# A nanobody against Thiobacillus superoxide dismutase

The starting design is a nanobody that rests its CDR2 and CDR3 loops on a mostly helical surface of superoxide dismutase from Thiobacillus.

Target sequence: MNALKMAWTAPPTRQTMETGMSAGECGICTSTIEAMRFPYELPPLPYGPDALRPLISGNTIRFHHREHHQRYIDGLNRGIDDTEFGAMPLRAVIRATAGKPETAVIFNNAAQAWNHAFYWDSLTPQGGGLPPPALRKMIDASFGSVDACLRQLAHAAIAQFGTGWVWLARDDKKIRVVRTCGADNPLTRELTPLLAIDLWEHAYYLDYQNRLEDHVSGVIGRLVNWDFAAKNLV

Starting nanobody: EVQLVESGGGLVQPGGSLRLSCAASDYTFSKLIMGWYRQAPGKGREFVAAILSSGITLYADSVKGRFTISRDNSKNTVYLQMNSLRAEDTAVYYCAASRFLLFLYDYWGQGTQVTVSS

The two are predicted to dock like this:
């Protein structure tokens, strides 16, 4: 039995029915930003800004959320005000604007607004450990083991050239590690995102400077929200 | 390849202290994530403590406040200071290292026995 399994005998996670709907009934278990339309507001963090210490400092979380994420929200609102995009779901805005020079500013802000909301949900204070059984089965089938999946995710993240994101994403019946540049995300590739790790320097520089590997290691090892990833399997 | 050699184990009375050392053969040691694990007879290997290259430390709940992990990059060595030892701390203690991932260690030492008994 490897040390990962032993190290993370995490407490059982109880999912409360706070919304009164299950993922199966709505077809998709989505973040708060998924239900928004113009004008967008900055979604609240799912935890307090100090909750991810010591691996991500409260100062990093406050700056990342209140400044960087907010700036993308503001840019999104400016870009879609008085356009047909204002009445569309955010995922539809992202898909409709992707790859088009004339809407590149809208795309970048819409995608980054979505990416960051997804990122906050991809993290949890008591994270890491083993995925729930249904997700673990797919990971085993796709990578051979949870350990192999995590090593590929880390390797892909550390190998990223420039700004961007690394993801676990569902491609039909299997799970893949996906890298995206800049603001891009798996929605533009018709993949189902499961987890995101932010590789932009604003995500880690206050804590780790040029040591991206420390950021990636801490997130994967202790902060990954597997329950969120499993909900995204729909 | 990283080679890890633990030392400092032994027999100690309950309430006593012991300091374990783990020497690494790799002079990129300052970039390694280092950890301590333990295995009691008939049980699986369990996490004790970790220290990132940044110096951030993590501890199992069972040892918080009693054990301290530290590193000396000039000696390529990680330490585990164990205070207020209990019979439940009896185990083989293993040093572990990773280049990339907290809790996914590629390199392991052979272990050193710690026995807490009166």
């Amino acid at each position: 039995m490897n040390a990962l399994k032993m190290a993370w005998t995490a407490p059982p996670t109880r999912q409360t029915m706070e919304t009164g709907m299950s993922a199966g009934e709505c077809g998709i278990c989505t973040s708060t930003i998924e239900a928004m339309r113009f004008p967008y507001e900055l979604p609240p963090l799912p935890y307090g800004p100090d909750a991810l210490r010591p691996l991500i400092s409260g100062n990093t979380i406050r700056f990342h959320h209140r400044e960087h994420h907010q700036r993308y929200i503001d840019g999104l609102n400016r870009g879609i005000d008085d356009t047909e995009f204002g009445a569309m779901p955010l995922r539809a805005v992202i898909r409709a604007t992707a790859g088009k020079p004339e809407t590149a500013v809208i795309f970048n802000n819409a995608a980054q607004a979505w990416n960051h909301a997804f990122y906050w949900d991809s993290l949890t204070p008591q994270g890491g450990g083993l995925p729930p059984p249904a997700l673990r089965k797919m990971i085993d089938a796709s990578f051979g083991s949870v350990d192999a999946c995590l090593r590929q995710l880390a390797h892909a993240a550390i190998a990223q050239f420039g700004t961007g994101w690394v993801w676990l994403a569902r491609d039909d019946k299997k799970i893949r590690v996906v890298r995206t540049c800049g603001a891009d995300n798996p929605l533009t590739r018709e993949l189902t995102p499961l987890l995101a790790i932010d590789l932009w320097e604003h995500a880690y520089y206050l804590d780790y400077q040029n040591r991206l590997e420390d950021h990636v290691s801490g997130v994967i090892g202790r902060l990954v929200n597997w329950d969120f990833a499993a909900k995204n399997l729909v | 390849e990283v080679q890890l050699v633990e030392s400092g184990g032994g027999l100690v009375q309950p309430g006593g202290s012991l300091r374990l050392s783990c020497a690494a053969s790799d002079y990129t040691f300052s970039k390694l994530i280092m950890g301590w694990y333990r295995q009691a007879p008939g049980k699986g290997r369990e996490f004790v403590a970790a220290i990132l290259s940044s110096g951030i430390t993590l501890y199992a709940d069972s040892v918080k406040g009693r054990f301290t992990i530290s590193r000396d990059n000039s000696k390529n060595t990680v330490y585990l200071q164990m205070n207020s030892l209990r019979a439940e701390d009896t185990a083989v203690y293993y040093c572990a290292a990773s280049r990339f991932l907290l809790f996914l260690y590629d390199y392991w030492g052979q272990g050193t026995q710690v026995t807490v008994s009166s």

All structures and binding outcomes here are computed, and none has been tested experimentally. Numbering runs sequentially along each chain, without an antibody scheme.

In CDR3, a hydrophobic stretch from Phe100 to Leu104 lies against target residues including Leu150, Ala154 and Ile220, while Asp106 pairs with target Arg151. CDR2 meets target Pro54, Tyr208 and Asp214. Each variant is built on, and compared with, the best design so far, called the template.

## 1. Leucine 101 to isoleucine

In a word, the prediction for this edit is better. Either side chain contacts target Leu150, Arg151, Ala154 and Ile220, but the pose shifts. Binder Leu102 gains a backbone-to-backbone hydrogen bond with target Ser217 and packing against Gly218, while binder Phe103 leaves target Gly221. The benefit may come from reseating the loop. Ile101 is kept.

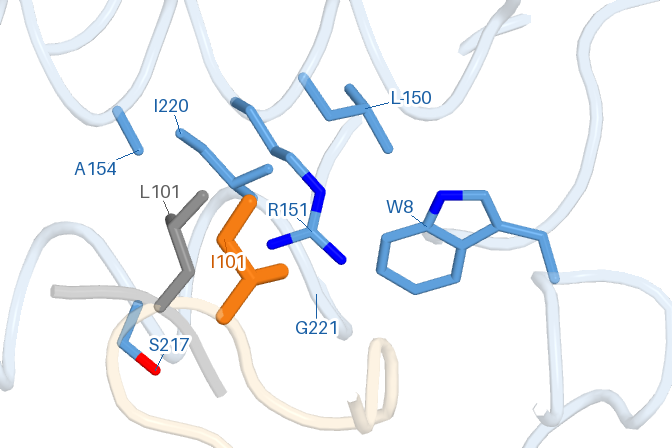
Leucine 101 (gray) to isoleucine (orange), with target residues in blue, including Leu150, Ala154 and Ile220. Dashes in these pictures mark polar contacts in a single prediction; the description keeps to bonds found in a majority of the models.

## 2. Aspartate 106 to serine

This edit makes for a worse predicted binder. The salt bridge to target Arg151 becomes a hydrogen bond, and binder Leu102 loses its backbone pairing with target Ser217. A neutral hydroxyl seems a poor substitute for the carboxylate, so Asp106 stays.

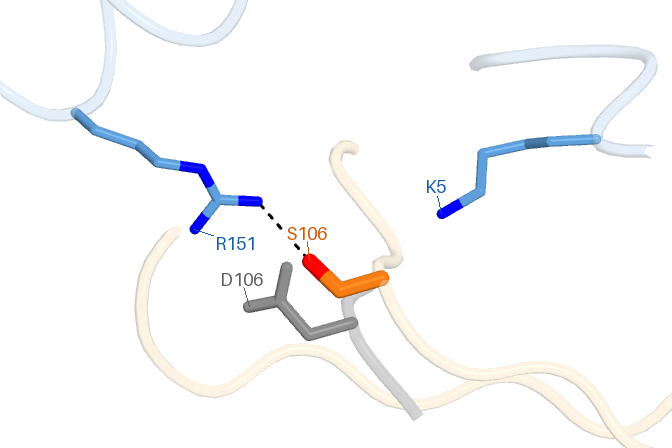
Aspartate 106 to serine, with target Lys5 and Arg151.

## 3. Leucine 58 to isoleucine, phenylalanine 100 to aspartate

All told, this variant is predicted to bind far more weakly. In the template, Leu58 touches target Pro54 and the Phe100 backbone hydrogen-bonds to target Ser217. The variant cannot be placed reliably. Adding charge to a hydrophobic loop may be costly, but neither edit is tested alone, and both are dropped.

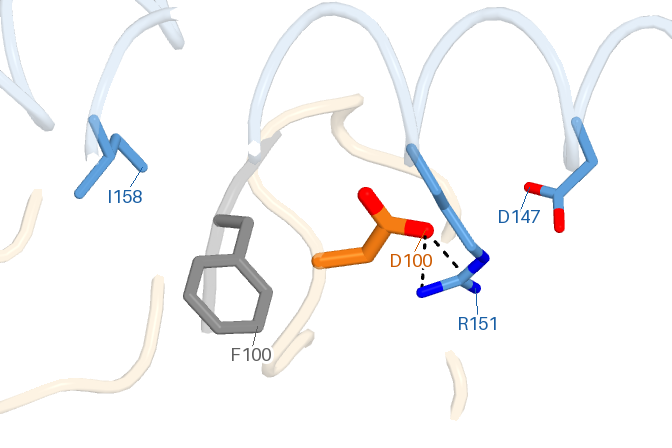
Phenylalanine 100 to aspartate, with target Asp147, Arg151 and Ile158.

## 4. Serine 54 to threonine, leucine 104 to methionine

These edits are expected to make the nanobody a stronger binder. Ser54 touches only target Tyr208, whereas Thr54 also reaches Arg211 and hydrogen-bonds to Asp214. The flexible Met104 keeps target Asp147 and Arg151 and adds Leu150.

The pose shifts too: binder Leu52 and the Ser53 backbone engage target Asp214, and binder Leu58 reaches target Leu55. Either edit could be responsible, and both join the template.

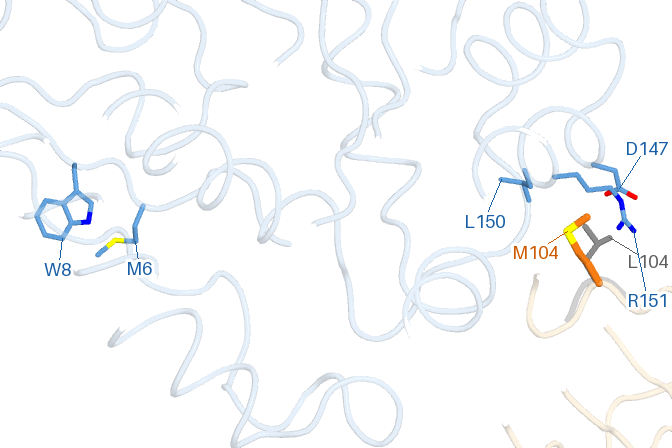
Leucine 104 to methionine, with target Asp147, Leu150 and Arg151.

## 5. Threonine 57 to glycine

The modeled grip neither tightens nor loosens appreciably. Both residues only graze target Pro54, so the side chain probably contributes little to the interface. The template keeps Thr57.

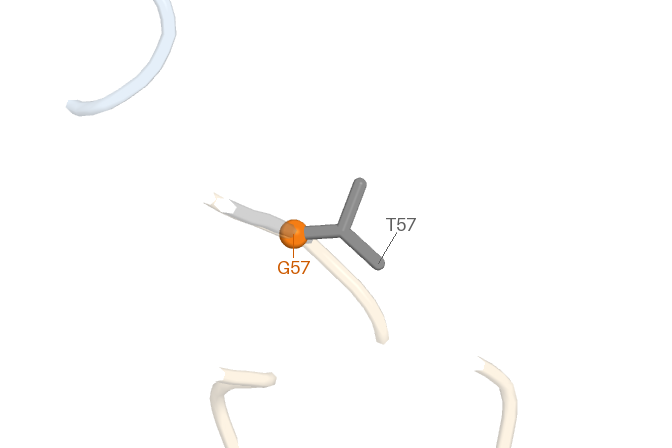
Threonine 57 to glycine, with no target residue near enough to draw.

## 6. Leucine 102 to asparagine

The computed verdict, in short, is far worse. Leu102 lies against target Leu55 and Gly218 while its backbone hydrogen-bonds to Ser217, and with asparagine no dependable pose emerges. Though similar in size, a polar amide probably cannot replace that nonpolar packing. The edit is discarded.

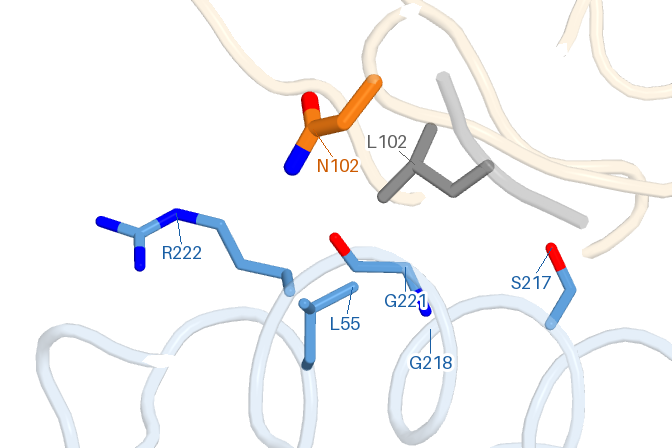
Leucine 102 to asparagine, overlaid on the template's pose, with target Leu55, Ser217 and Gly218.

## 7. Isoleucine 56 to leucine, leucine 102 to histidine

Together these make for a far worse predicted binder. The template's Ile56 rests on target Pro54 and Tyr208, and its Leu102 on target Leu55 and Gly218, but the variant's placement is too uncertain to read contacts. The asparagine result casts suspicion on histidine without clearing Leu56. Neither is kept.

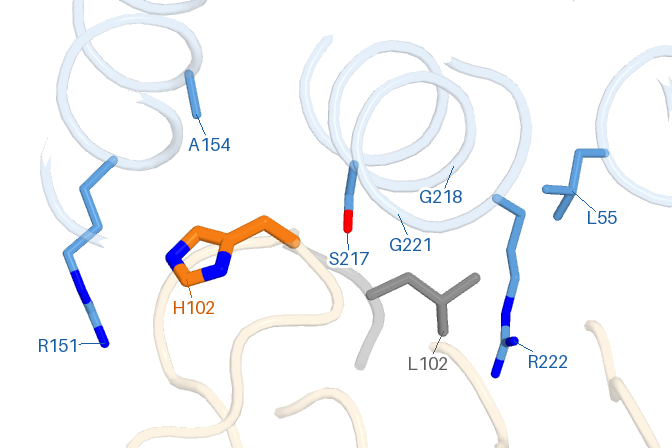
Leucine 102 to histidine, with target Leu55, Ser217 and Gly218.

## 8. Leucine 102 to proline

Overall, the proline variant is computed to bind much more weakly, and it has no trustworthy pose. Proline lacks an amide hydrogen and constrains the backbone, which could upset the bonding to target Ser217 as well as removing leucine's reach toward target Leu55. The template stands.

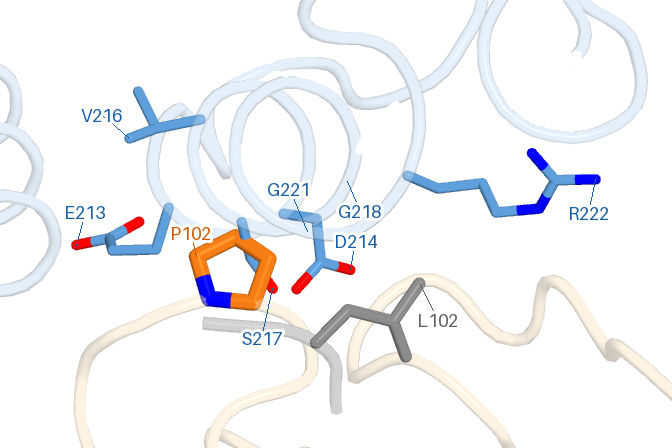
Leucine 102 to proline, overlaid on the template's pose, with target Ser217 and Gly218.

## 9. Phenylalanine 100 to leucine

Leucine here is predicted to render the binder stronger than the template. The backbone hydrogen bond to target Ser217 persists, while side-chain packing moves from target His155 and Ile158 to Arg151, Ala154 and His155. The smaller aliphatic group may nestle more easily against this helix. Leu100 is carried forward.

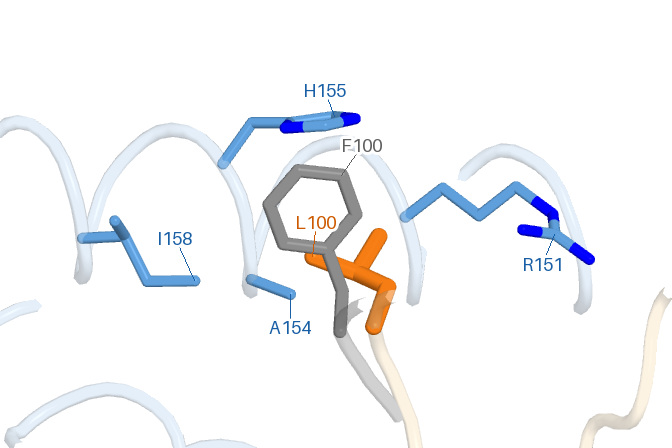
Phenylalanine 100 to leucine, with target Arg151, Ala154, His155 and Ile158.

## 10. Leucine 100 to asparagine, leucine 102 to arginine

The predicted grip loosens sharply. Both leucines supply nonpolar packing while their backbones bond to target Ser217, and without them no convincing pose is found. Polar and charged replacements probably suit this surface badly, though their separate costs are unknown. Both leucines stay.

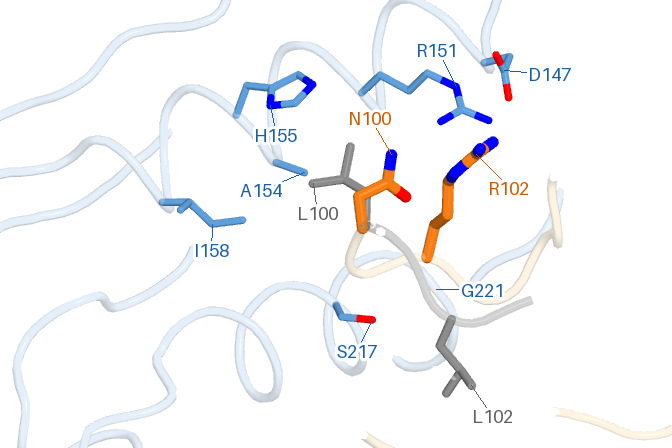
Leucine 100 to asparagine and leucine 102 to arginine, overlaid on the template's pose, with target Ala154, His155 and Ser217.

## 11. Serine 53 to leucine, phenylalanine 103 to leucine

My one-word summary of this prediction is worse. Leu53 touches target Asp214 and keeps the backbone bond to it, but forfeits serine's side-chain hydrogen bonds to Arg211 and Asp214. Leu103, like phenylalanine, contacts target Arg222, which binder Leu58 now reaches too, while binder Met104 loses target Arg151. The missing hydroxyl is a plausible cause, but it is not isolated. Neither edit is retained.

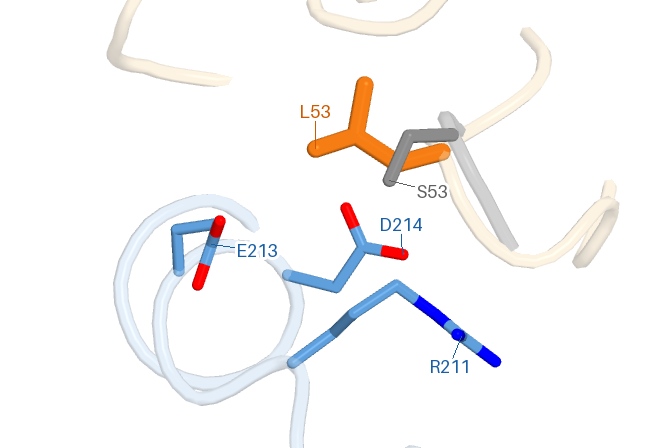
Serine 53 to leucine, with target Arg211, Glu213 and Asp214.

## 12. Leucine 102 to aspartate

Aspartate makes for a far poorer binder in the prediction, with no reliable placement. Taking leucine's spot against target Leu55 and Gly218 would presumably mean stripping water from a carboxylate for little return. Leu102 remains.

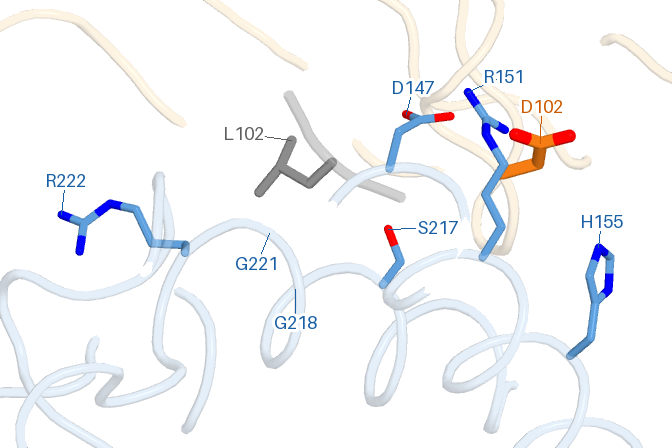
Leucine 102 to aspartate, overlaid on the template's pose, with target Ser217, Gly218 and Arg222.

## 13. Isoleucine 56 to valine, threonine 57 to alanine

Taken together, these edits give stronger predicted binding. Val56 sits on target Pro54 and Tyr208 as isoleucine does, and Ala57, like threonine, only brushes that proline. The contacts do not explain the gain or say which edit supplies it. Both enter the template.

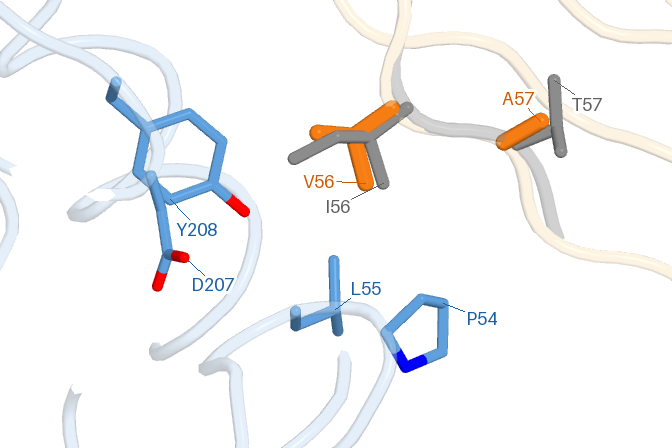
Isoleucine 56 to valine and threonine 57 to alanine, with target Pro54 and Tyr208.

## 14. Leucine 102 to phenylalanine

This edit is expected to leave the binder far weaker than the template. Phe102 keeps a backbone hydrogen bond to target Ser217 but loses the backbone-to-backbone pairing, and its packing moves from target Leu55 and Gly218 to Gly221 and Arg222. Hydrophobicity alone seems insufficient without leucine's size and shape. The edit is dropped.

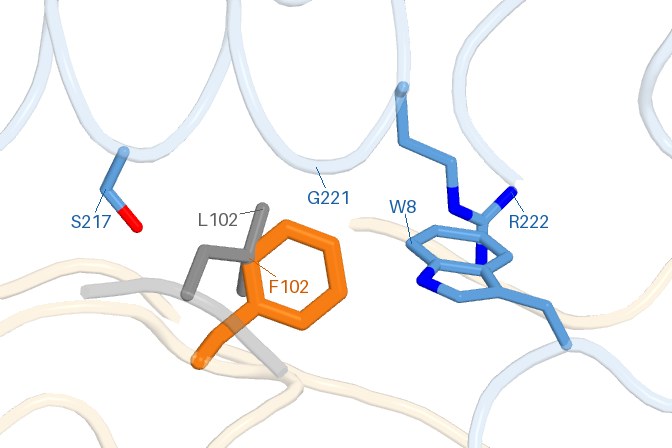
Leucine 102 to phenylalanine, the template overlaid on the new pose, with target Ser217, Gly221 and Arg222.

## 15. Valine 56 to serine

The computed grip loosens. Valine packs against target Pro54 and Tyr208, whereas serine hardly reaches them, suggesting that these rings need a nonpolar partner. New contacts from binder Arg45 and Trp108 to target Met6 do not make up the difference, so Val56 stays.

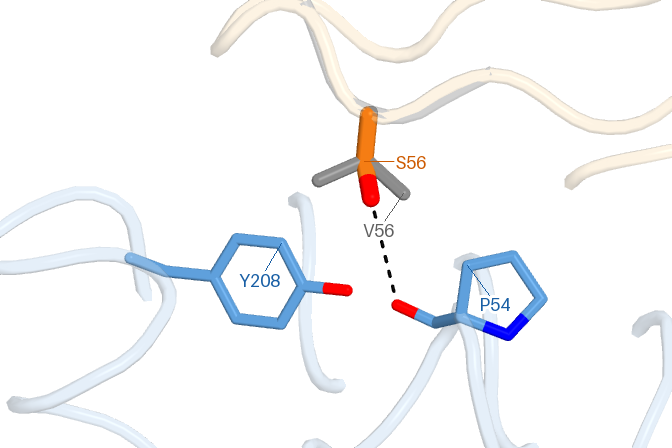
Valine 56 to serine, the template overlaid on the new pose, with target Pro54 and Tyr208.

## The final design and what the target wants

The best design is variant 13, predicted to be a far better binder than the start. It carries Thr54, Val56, Ala57, Leu100, Ile101 and Met104, and its interface is modeled with confidence.

Final nanobody: EVQLVESGGGLVQPGGSLRLSCAASDYTFSKLIMGWYRQAPGKGREFVAAILSTGVALYADSVKGRFTISRDNSKNTVYLQMNSLRAEDTAVYYCAASRLILFMYDYWGQGTQVTVSS

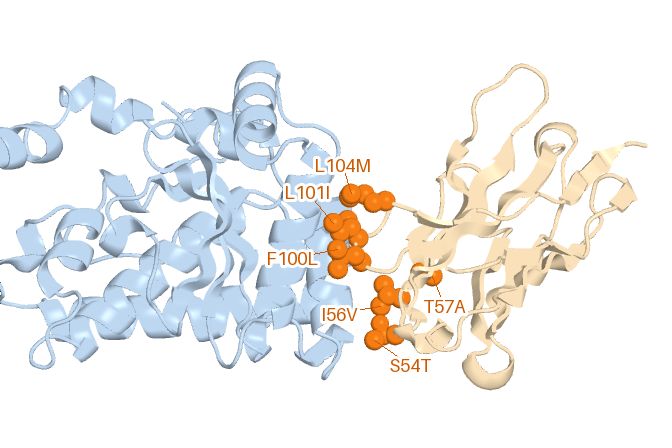
The final complex, with the target pale blue, the binder pale orange and side chains that differ from the start as orange spheres.

In CDR3, the predictions favor nonpolar side chains on a backbone that hydrogen-bonds to target Ser217. Position 102 prefers leucine, lying against target Leu55 and Gly218, over every replacement tried. Binder Leu100, Ile101 and Met104 cover the target helix from Asp147 to His155, Phe103 rests on target Arg222, and a negative charge at 106 complements target Arg151.

In CDR2, they favor small hydroxyl residues at 53 and 54 facing target Arg211 and Asp214, and aliphatic residues at 56 and 58 over target Pro54, Leu55 and Tyr208. The preferences at binder positions 53, 54, 58, 103 and 104 are less certain because they rest on paired edits.

The predictions argue against polar, charged, aromatic or proline residues at binder position 102, and against giving up either the nonpolar packing at 56 or the salt bridge at 106 for a serine.